# Minibinder substitutions against a bacterial DUF4241 domain-containing protein

Target sequence: MSTVTANPSGITLIEEELGGFGGFPDHLYLIDCGDGKFACNNATMSDGTVLDGLATFPTPDDAMHYTGLLKGLNGELVKKSFEEAREIAKGKPRLNCVLLFVAGHIVEVHFVR

Starting minibinder, 78 residues: MQLLDRIELWHPEFVFRLSLLDEGGIYAVEVVERAADGKRPPRRAVVRGDELAAGREYRRSVRDWRRWFYRERAAAYQ

Modelled complex:
Amino acid sequence: MSTVTANPSGITLIEEELGGFGGFPDHLYLIDCGDGKFACNNATMSDGTVLDGLATFPTPDDAMHYTGLLKGLNGELVKKSFEEAREIAKGKPRLNCVLLFVAGHIVEVHFVR
Amino acid sequence: MQLLDRIELWHPEFVFRLSLLDEGGIYAVEVVERAADGKRPPRRAVVRGDELAAGREYRRSVRDWRRWFYRERAAAYQ
């Protein structure tokens, strides 16, 4: 079987240092709203695809920024591993992903289904 | 076909989707680049192999694209 040629757009993959936040962290912050509920968000992609995802944050400041944007959201900030966050999302049938928020913007989506 | 893993990296101008797929015992690593505004056709690349080879390629591809992406994203938001 022939393979399709990988074509990563010619974007330079050899840049060796990461800026700002040093890549994806091993641990994330979630907002625990009680009763087994965590803050979740939907997002609509430019092609109209809707994502329903568990909201996660690399730092406490990113989580506080998010809560400042969503009035009425009450919850406690909890630290969990990425794997724990992934399992939480998998356990909730309505969710299809984990969303990473930095300064109020989605930067990464990890699909669980 | 079964989706084994998938991430997306969201940049203000484009979105990368990286997937590891089980196509009936032949494994595929798929990378799709879409314009964030949806006005250009997406670009797609796929590499196929056995489970171990595809798994290694997927992890390498995710690592490499994350490294590039977070560098470019930081520059774009400064």

The site centres on a target strand running from H105 to F111. The binder's first strand pairs with it through backbone hydrogen bonds from R6, E8 and W10 to target F111, V109 and V107, respectively. The binder's helix lies alongside, with R66 forming a salt bridge to target E108.

All structures and effects here are computational: a prediction of the interface, rather than an experiment, decides each outcome. Each design is made from and compared with the template, the best sequence so far. Target residues are marked as such, and all others belong to the binder.

## The paired strands

The predicted effect of W10I+I26V is negative. In the template, W10 lies against target M45, I106, V107 and V109, while I26 has no lasting contact. The variant cannot be placed reliably on the target. Isoleucine may cover too little of this hydrophobic patch, though I26V could contribute.

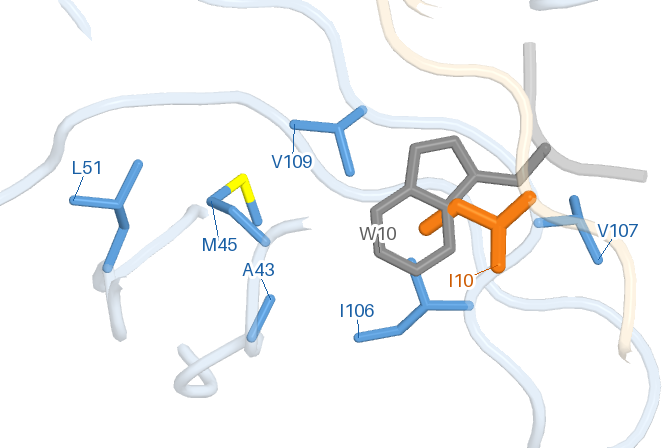
W10I near target M45, I106, V107 and V109, with the old side chain gray, the new one orange and target residues blue. These views use one predicted model apiece and draw its polar contacts as dashes; a bond that most other predictions lack is treated as absent in the text.

E8H+A35L has a strongly negative predicted effect. E8 rests on target M45 and F111 as well as its pairing partner, whereas A35 only grazes target S46. No dependable complex emerges, so the ring at position 8 and the added bulk at 35 cannot be judged separately.

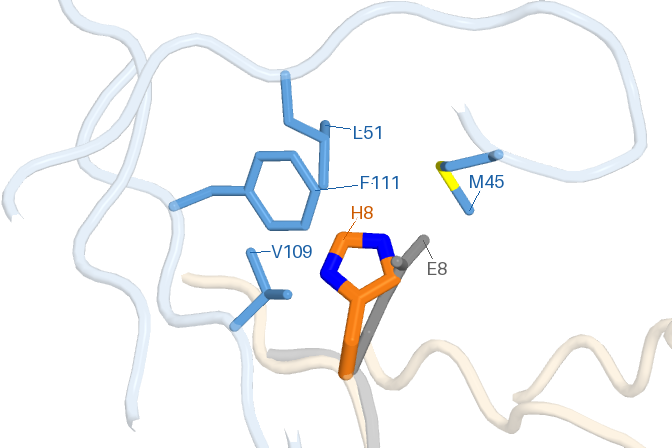
E8H overlaid on the template's pose, with target M45, L51, V109 and F111.

For R6Y+W68Y, the predicted effect is strongly negative. R6 lies against target F111, and W68 against target I11. Tyrosine removes a flexible, charged side chain at one position and shrinks the ring at the other, and the binder's placement becomes uncertain.

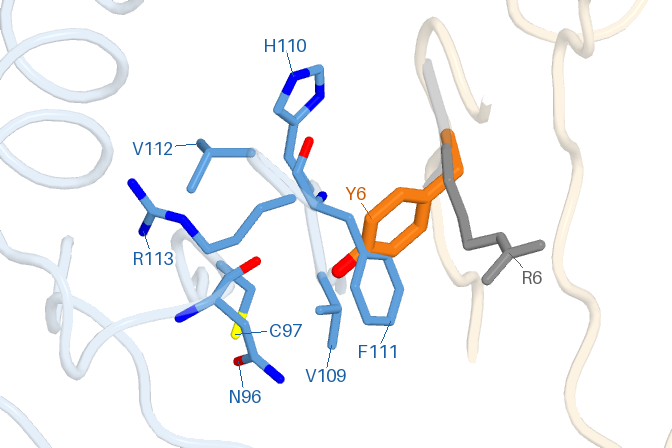
R6Y on the template's pose, near target H110, F111 and V112.

E8F+D64V produces a large negative predicted effect. D64 has no stable target contact, and although E8 has hydrophobic neighbours, the variant finds no convincing fit. A rigid ring may suit that space less well than glutamate's flexible chain, but the helix substitution could also be responsible.

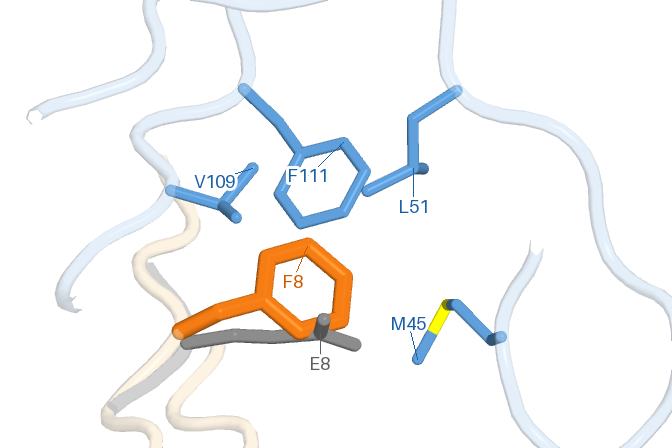
E8F on the template's pose, beside target M45, V109 and F111.

## The second strand and the contact face

The predicted effect of F14L is positive, and this design becomes the template. Neither side chain at this second-strand position touches the target consistently. The binder shifts, separating R67 from target E16 and W68 from target I11. These contacts do not explain the gain.

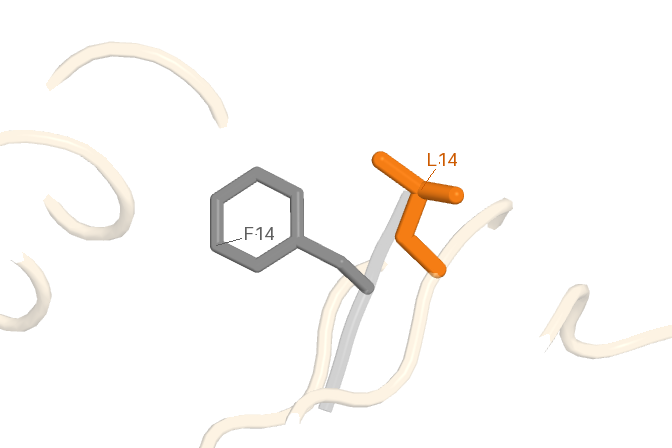
F14L, with no target residue near enough to draw.

With R6Q+W10M, the predicted effect is strongly negative. The template holds R6 against target F111 and W10 in a patch that now includes target L51. The variant has no reliable placement. Methionine is hydrophobic but lacks tryptophan's broad face, and glutamine lacks arginine's charge; either loss could matter.

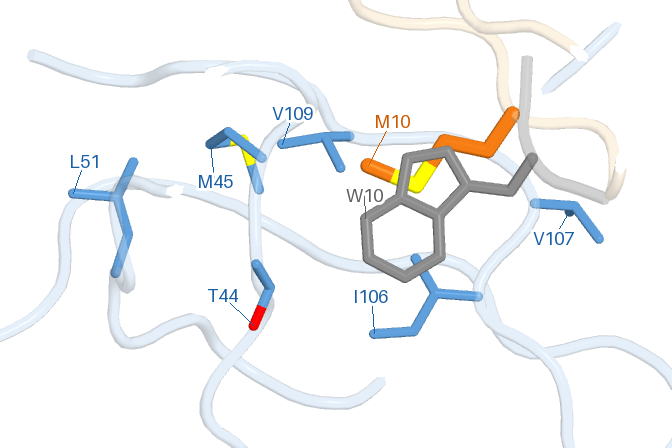
W10M among target M45, L51, I106, V107 and V109.

F16V+R73V has a positive predicted effect, and both substitutions carry forward. Position 16 stays off the interface, while V73 keeps arginine's contact with target V107, a reasonable partner for a small hydrophobic residue. As the binder shifts, D5 and Y70 gain hydrogen bonds to target H110 and E108, respectively, I7 meets target H110, and E8 loses its packing against target V109. Neither substitution can be credited alone.

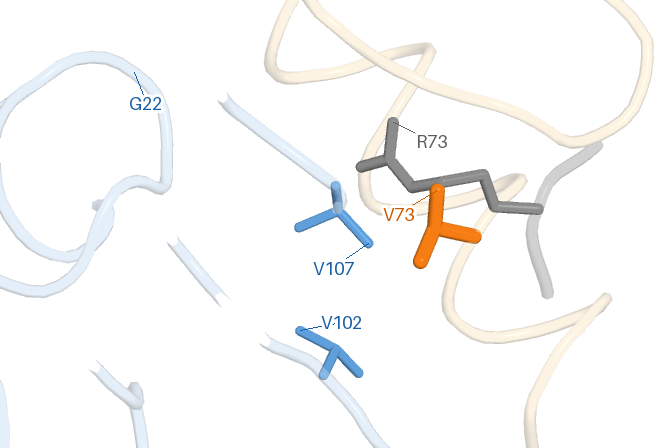
R73V with target G22, V102 and V107.

For E8T+W10L, the predicted effect is large and negative. Both original residues pair with the target strand, with E8 also touching target F111 and W10 reaching target A43, T44 and I106. The variant's position is unresolved. Shorter side chains can still form backbone bonds, so lost side-chain coverage is a plausible cause.

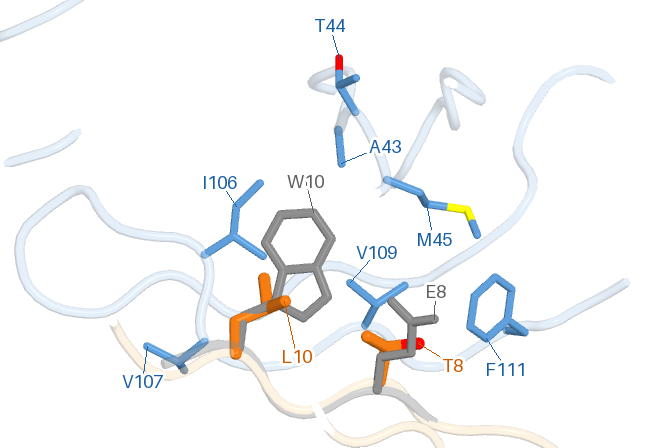
E8T+W10L on the template's pose, with target A43, I106, V107, V109 and F111.

## Around target E108 and H110

R63W+R66W is strongly negative in its predicted effect. R63 merely brushes target E15, but R66 contacts target F24 and pairs its charge with target E108. Tryptophan cannot supply that salt bridge, which may explain the absence of a dependable complex, although two bulky rings could also crowd the site.

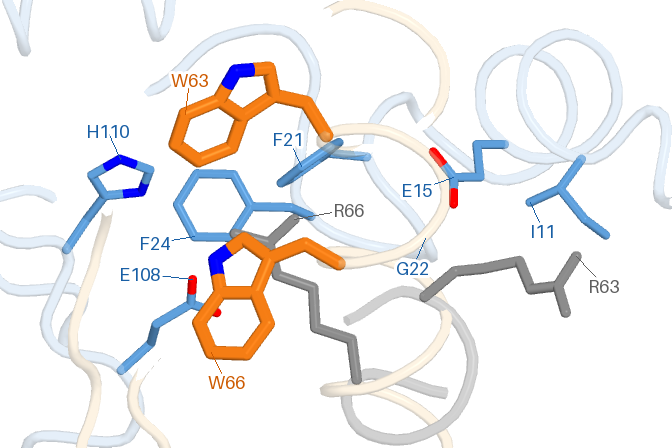
R63W+R66W on the template's pose, near target E15, F24, E108 and H110.

The predicted effect of I7S+A74Q is positive, making this the template. Serine retains isoleucine's contact with target H110 and adds a hydrogen bond, fitting chemistry for a polar ring. Q74 just reaches target V102, where alanine had no regular contact.

In the shifted complex, D5 trades its hydrogen bond to target H110 for a salt bridge with target R86, and R66 gains packing against target F82 and E108. E8 leaves target F111, and W10 leaves target A43. The gain belongs to the two substitutions together.

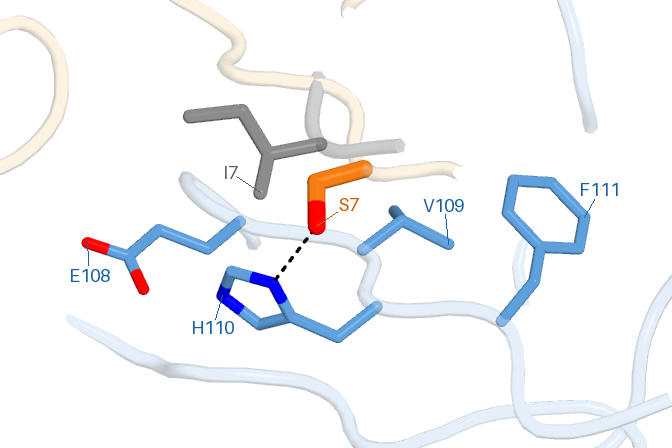
I7S beside target E108, V109, H110 and F111.

## The ends of the first strand

W10F+V73R gives a negative predicted effect. F10 keeps the backbone bond and packing with target V107 but loses tryptophan's contacts with target M45, I106 and V109. R73 touches target V107 as valine did. The binder moves, bringing E8 into hydrogen bonds with target S46 while the helix loses contacts with target F21, P58 and F82. The smaller ring is a likely contributor, though it is not tested alone.

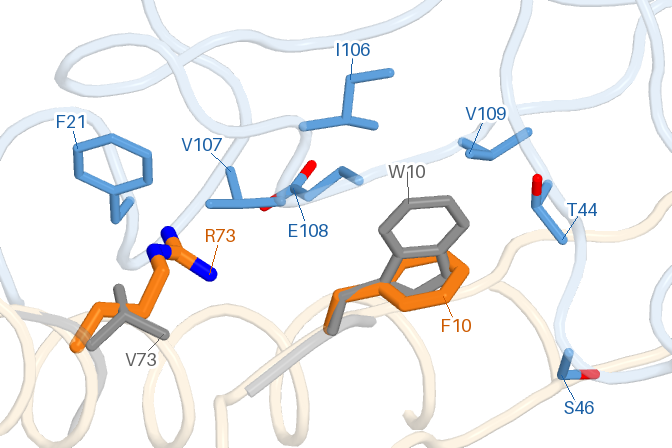
W10F+V73R with the template laid onto the new pose, near target S46, I106, V107 and V109.

For R6Q+Y77R, the predicted effect is strongly negative. R6 sits against target F111, and Y77, near the helix end, against target H105 and V107. With both replaced, the binder cannot be positioned with confidence, and the cost of each remains unknown.

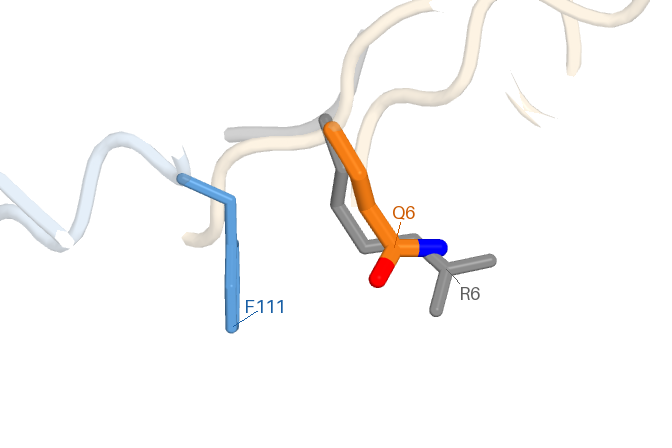
R6Q on the template's pose, beside target F111.

D5L alone has a large negative predicted effect. Aspartate's salt bridge with target R86 disappears, and leucine finds no lasting partner. The binder shifts: E8 regains target F111, but S7 and R66 lose packing against target H110, and R66 leaves target F82. The charge pair appears to help hold this arrangement.

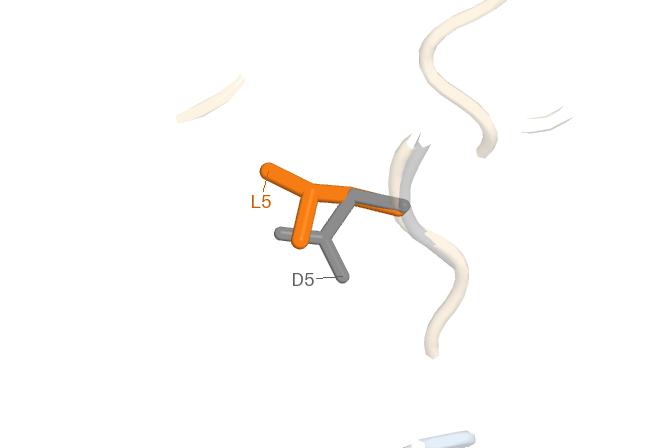
D5L with the template laid onto the new pose and no target residue close enough to show.

## The helix and its neighbouring strand

The predicted effect of Q74W is strongly negative. Where glutamine only skims target V102, tryptophan presses against both it and target P58. However, the binder moves, breaking the D5 salt bridge and losing the packing of S7 against target H110 and R66 against target F82. The larger ring seems to gain local contact at the expense of the wider fit.

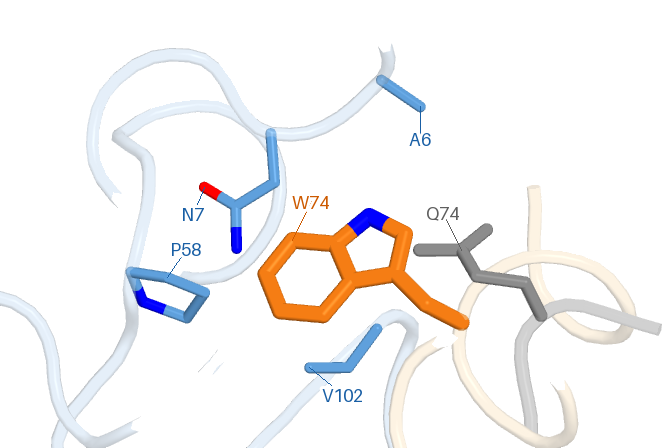
Q74W with the template laid onto the new pose, near target P58 and V102.

D5E+Y70F carries a large negative predicted effect. D5 pairs with target R86, and Y70 nestles against target loop residues G23, F24, P25 and P58. Although charge and aromaticity are preserved, no reliable complex results. The acid's length, the tyrosine hydroxyl or both may matter.

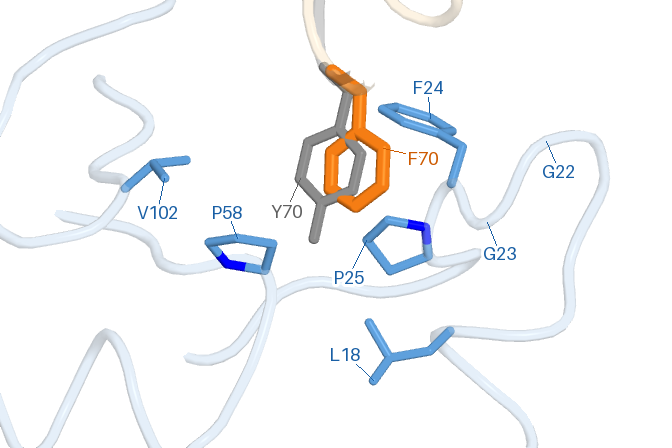
Y70F on the template's pose, among target G23, F24, P25 and P58.

On its own, R6Y has a strongly negative predicted effect. Arginine bonds through its backbone to target F111 and lies against that residue, whereas tyrosine leaves the binder without a clear placement. Arginine's long, cationic side chain may suit the aromatic ring better than a second ring does.

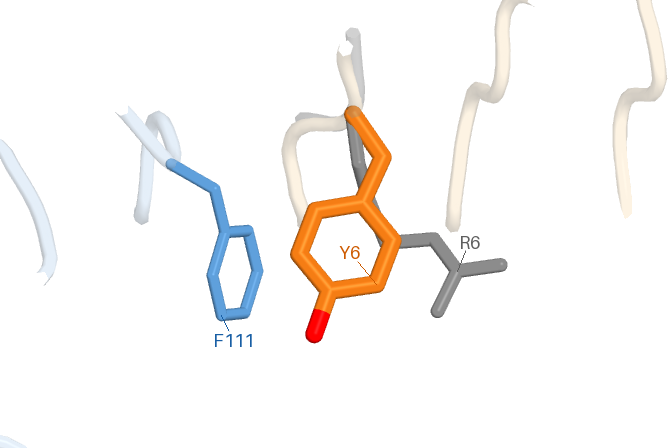
R6Y overlaid on the template's pose, next to target F111.

With R6L+E8D, the predicted effect is large and negative. R6 and E8 contribute to the strand pairing and touch target F111 and M45, respectively. The variant's placement is uncertain. Both replacements are shorter, so lost reach is a possible cause, as is the missing charge at position 6.

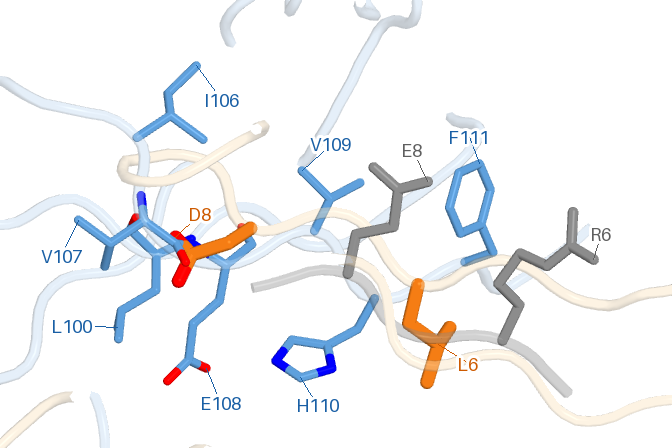
R6L+E8D on the template's pose, along target V107, V109 and F111.

R71N+Y77H has a strongly negative predicted effect. Position 71 has no consistent contact before or after, while H77 loses tyrosine's contacts with target H105 and V107. In the shifted complex, R66 gains a hydrogen bond to the backbone of target G23 but leaves target F82 and H110. The contacts point toward position 77, without excluding R71N.

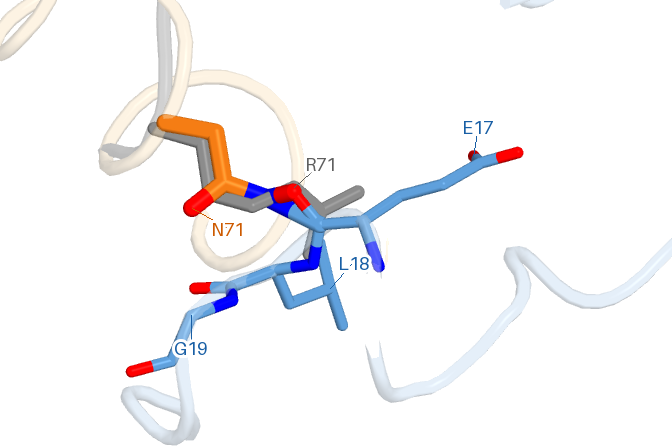
R71N with the template laid onto the new pose, near target E17, L18 and G19.

## The whole interface

The best design combines I7S+F14L+F16V+R73V+A74Q. Its predicted effect relative to the start is strongly positive, and its interface is modelled with confidence.

Best sequence: MQLLDRSELWHPELVVRLSLLDEGGIYAVEVVERAADGKRPPRRAVVRGDELAAGREYRRSVRDWRRWFYREVQAAYQ

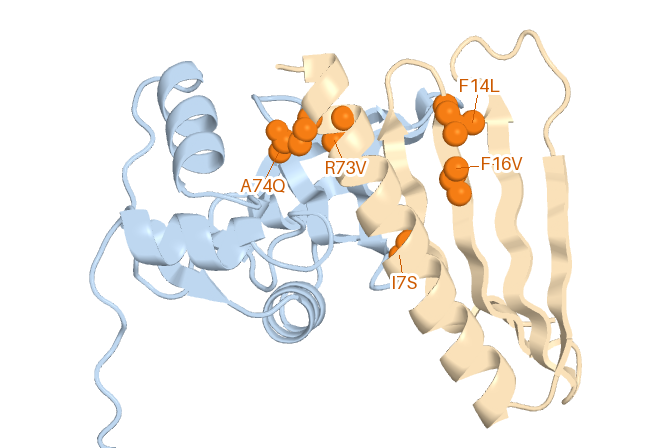
The final complex, with the target pale blue, the binder pale orange and side chains that differ from the start as orange spheres.

The predictions favor a binder strand that pairs with target V107, V109 and F111 and carries long side chains: arginine at 6, glutamate at 8 and tryptophan at 10 over the hydrophobic patch. They also favor aspartate at 5 for target R86 and a small hydrogen-bonding residue at 7 for target H110. Single substitutions support D5 and R6; the evidence for 7, 8 and 10 comes from paired changes.

On the helix, the favored arrangement places arginine at 66 by target E108, tyrosine at 70 against the target loops, and valine at 73 and tyrosine at 77 by target V107, again on paired evidence. Away from the interface, leucine is preferred to phenylalanine at 14. The predictions argue against shortening the side chains at 6, 8 and 10, placing rings at 6 or 8, removing either salt bridge, or adding tryptophan's bulk at 74.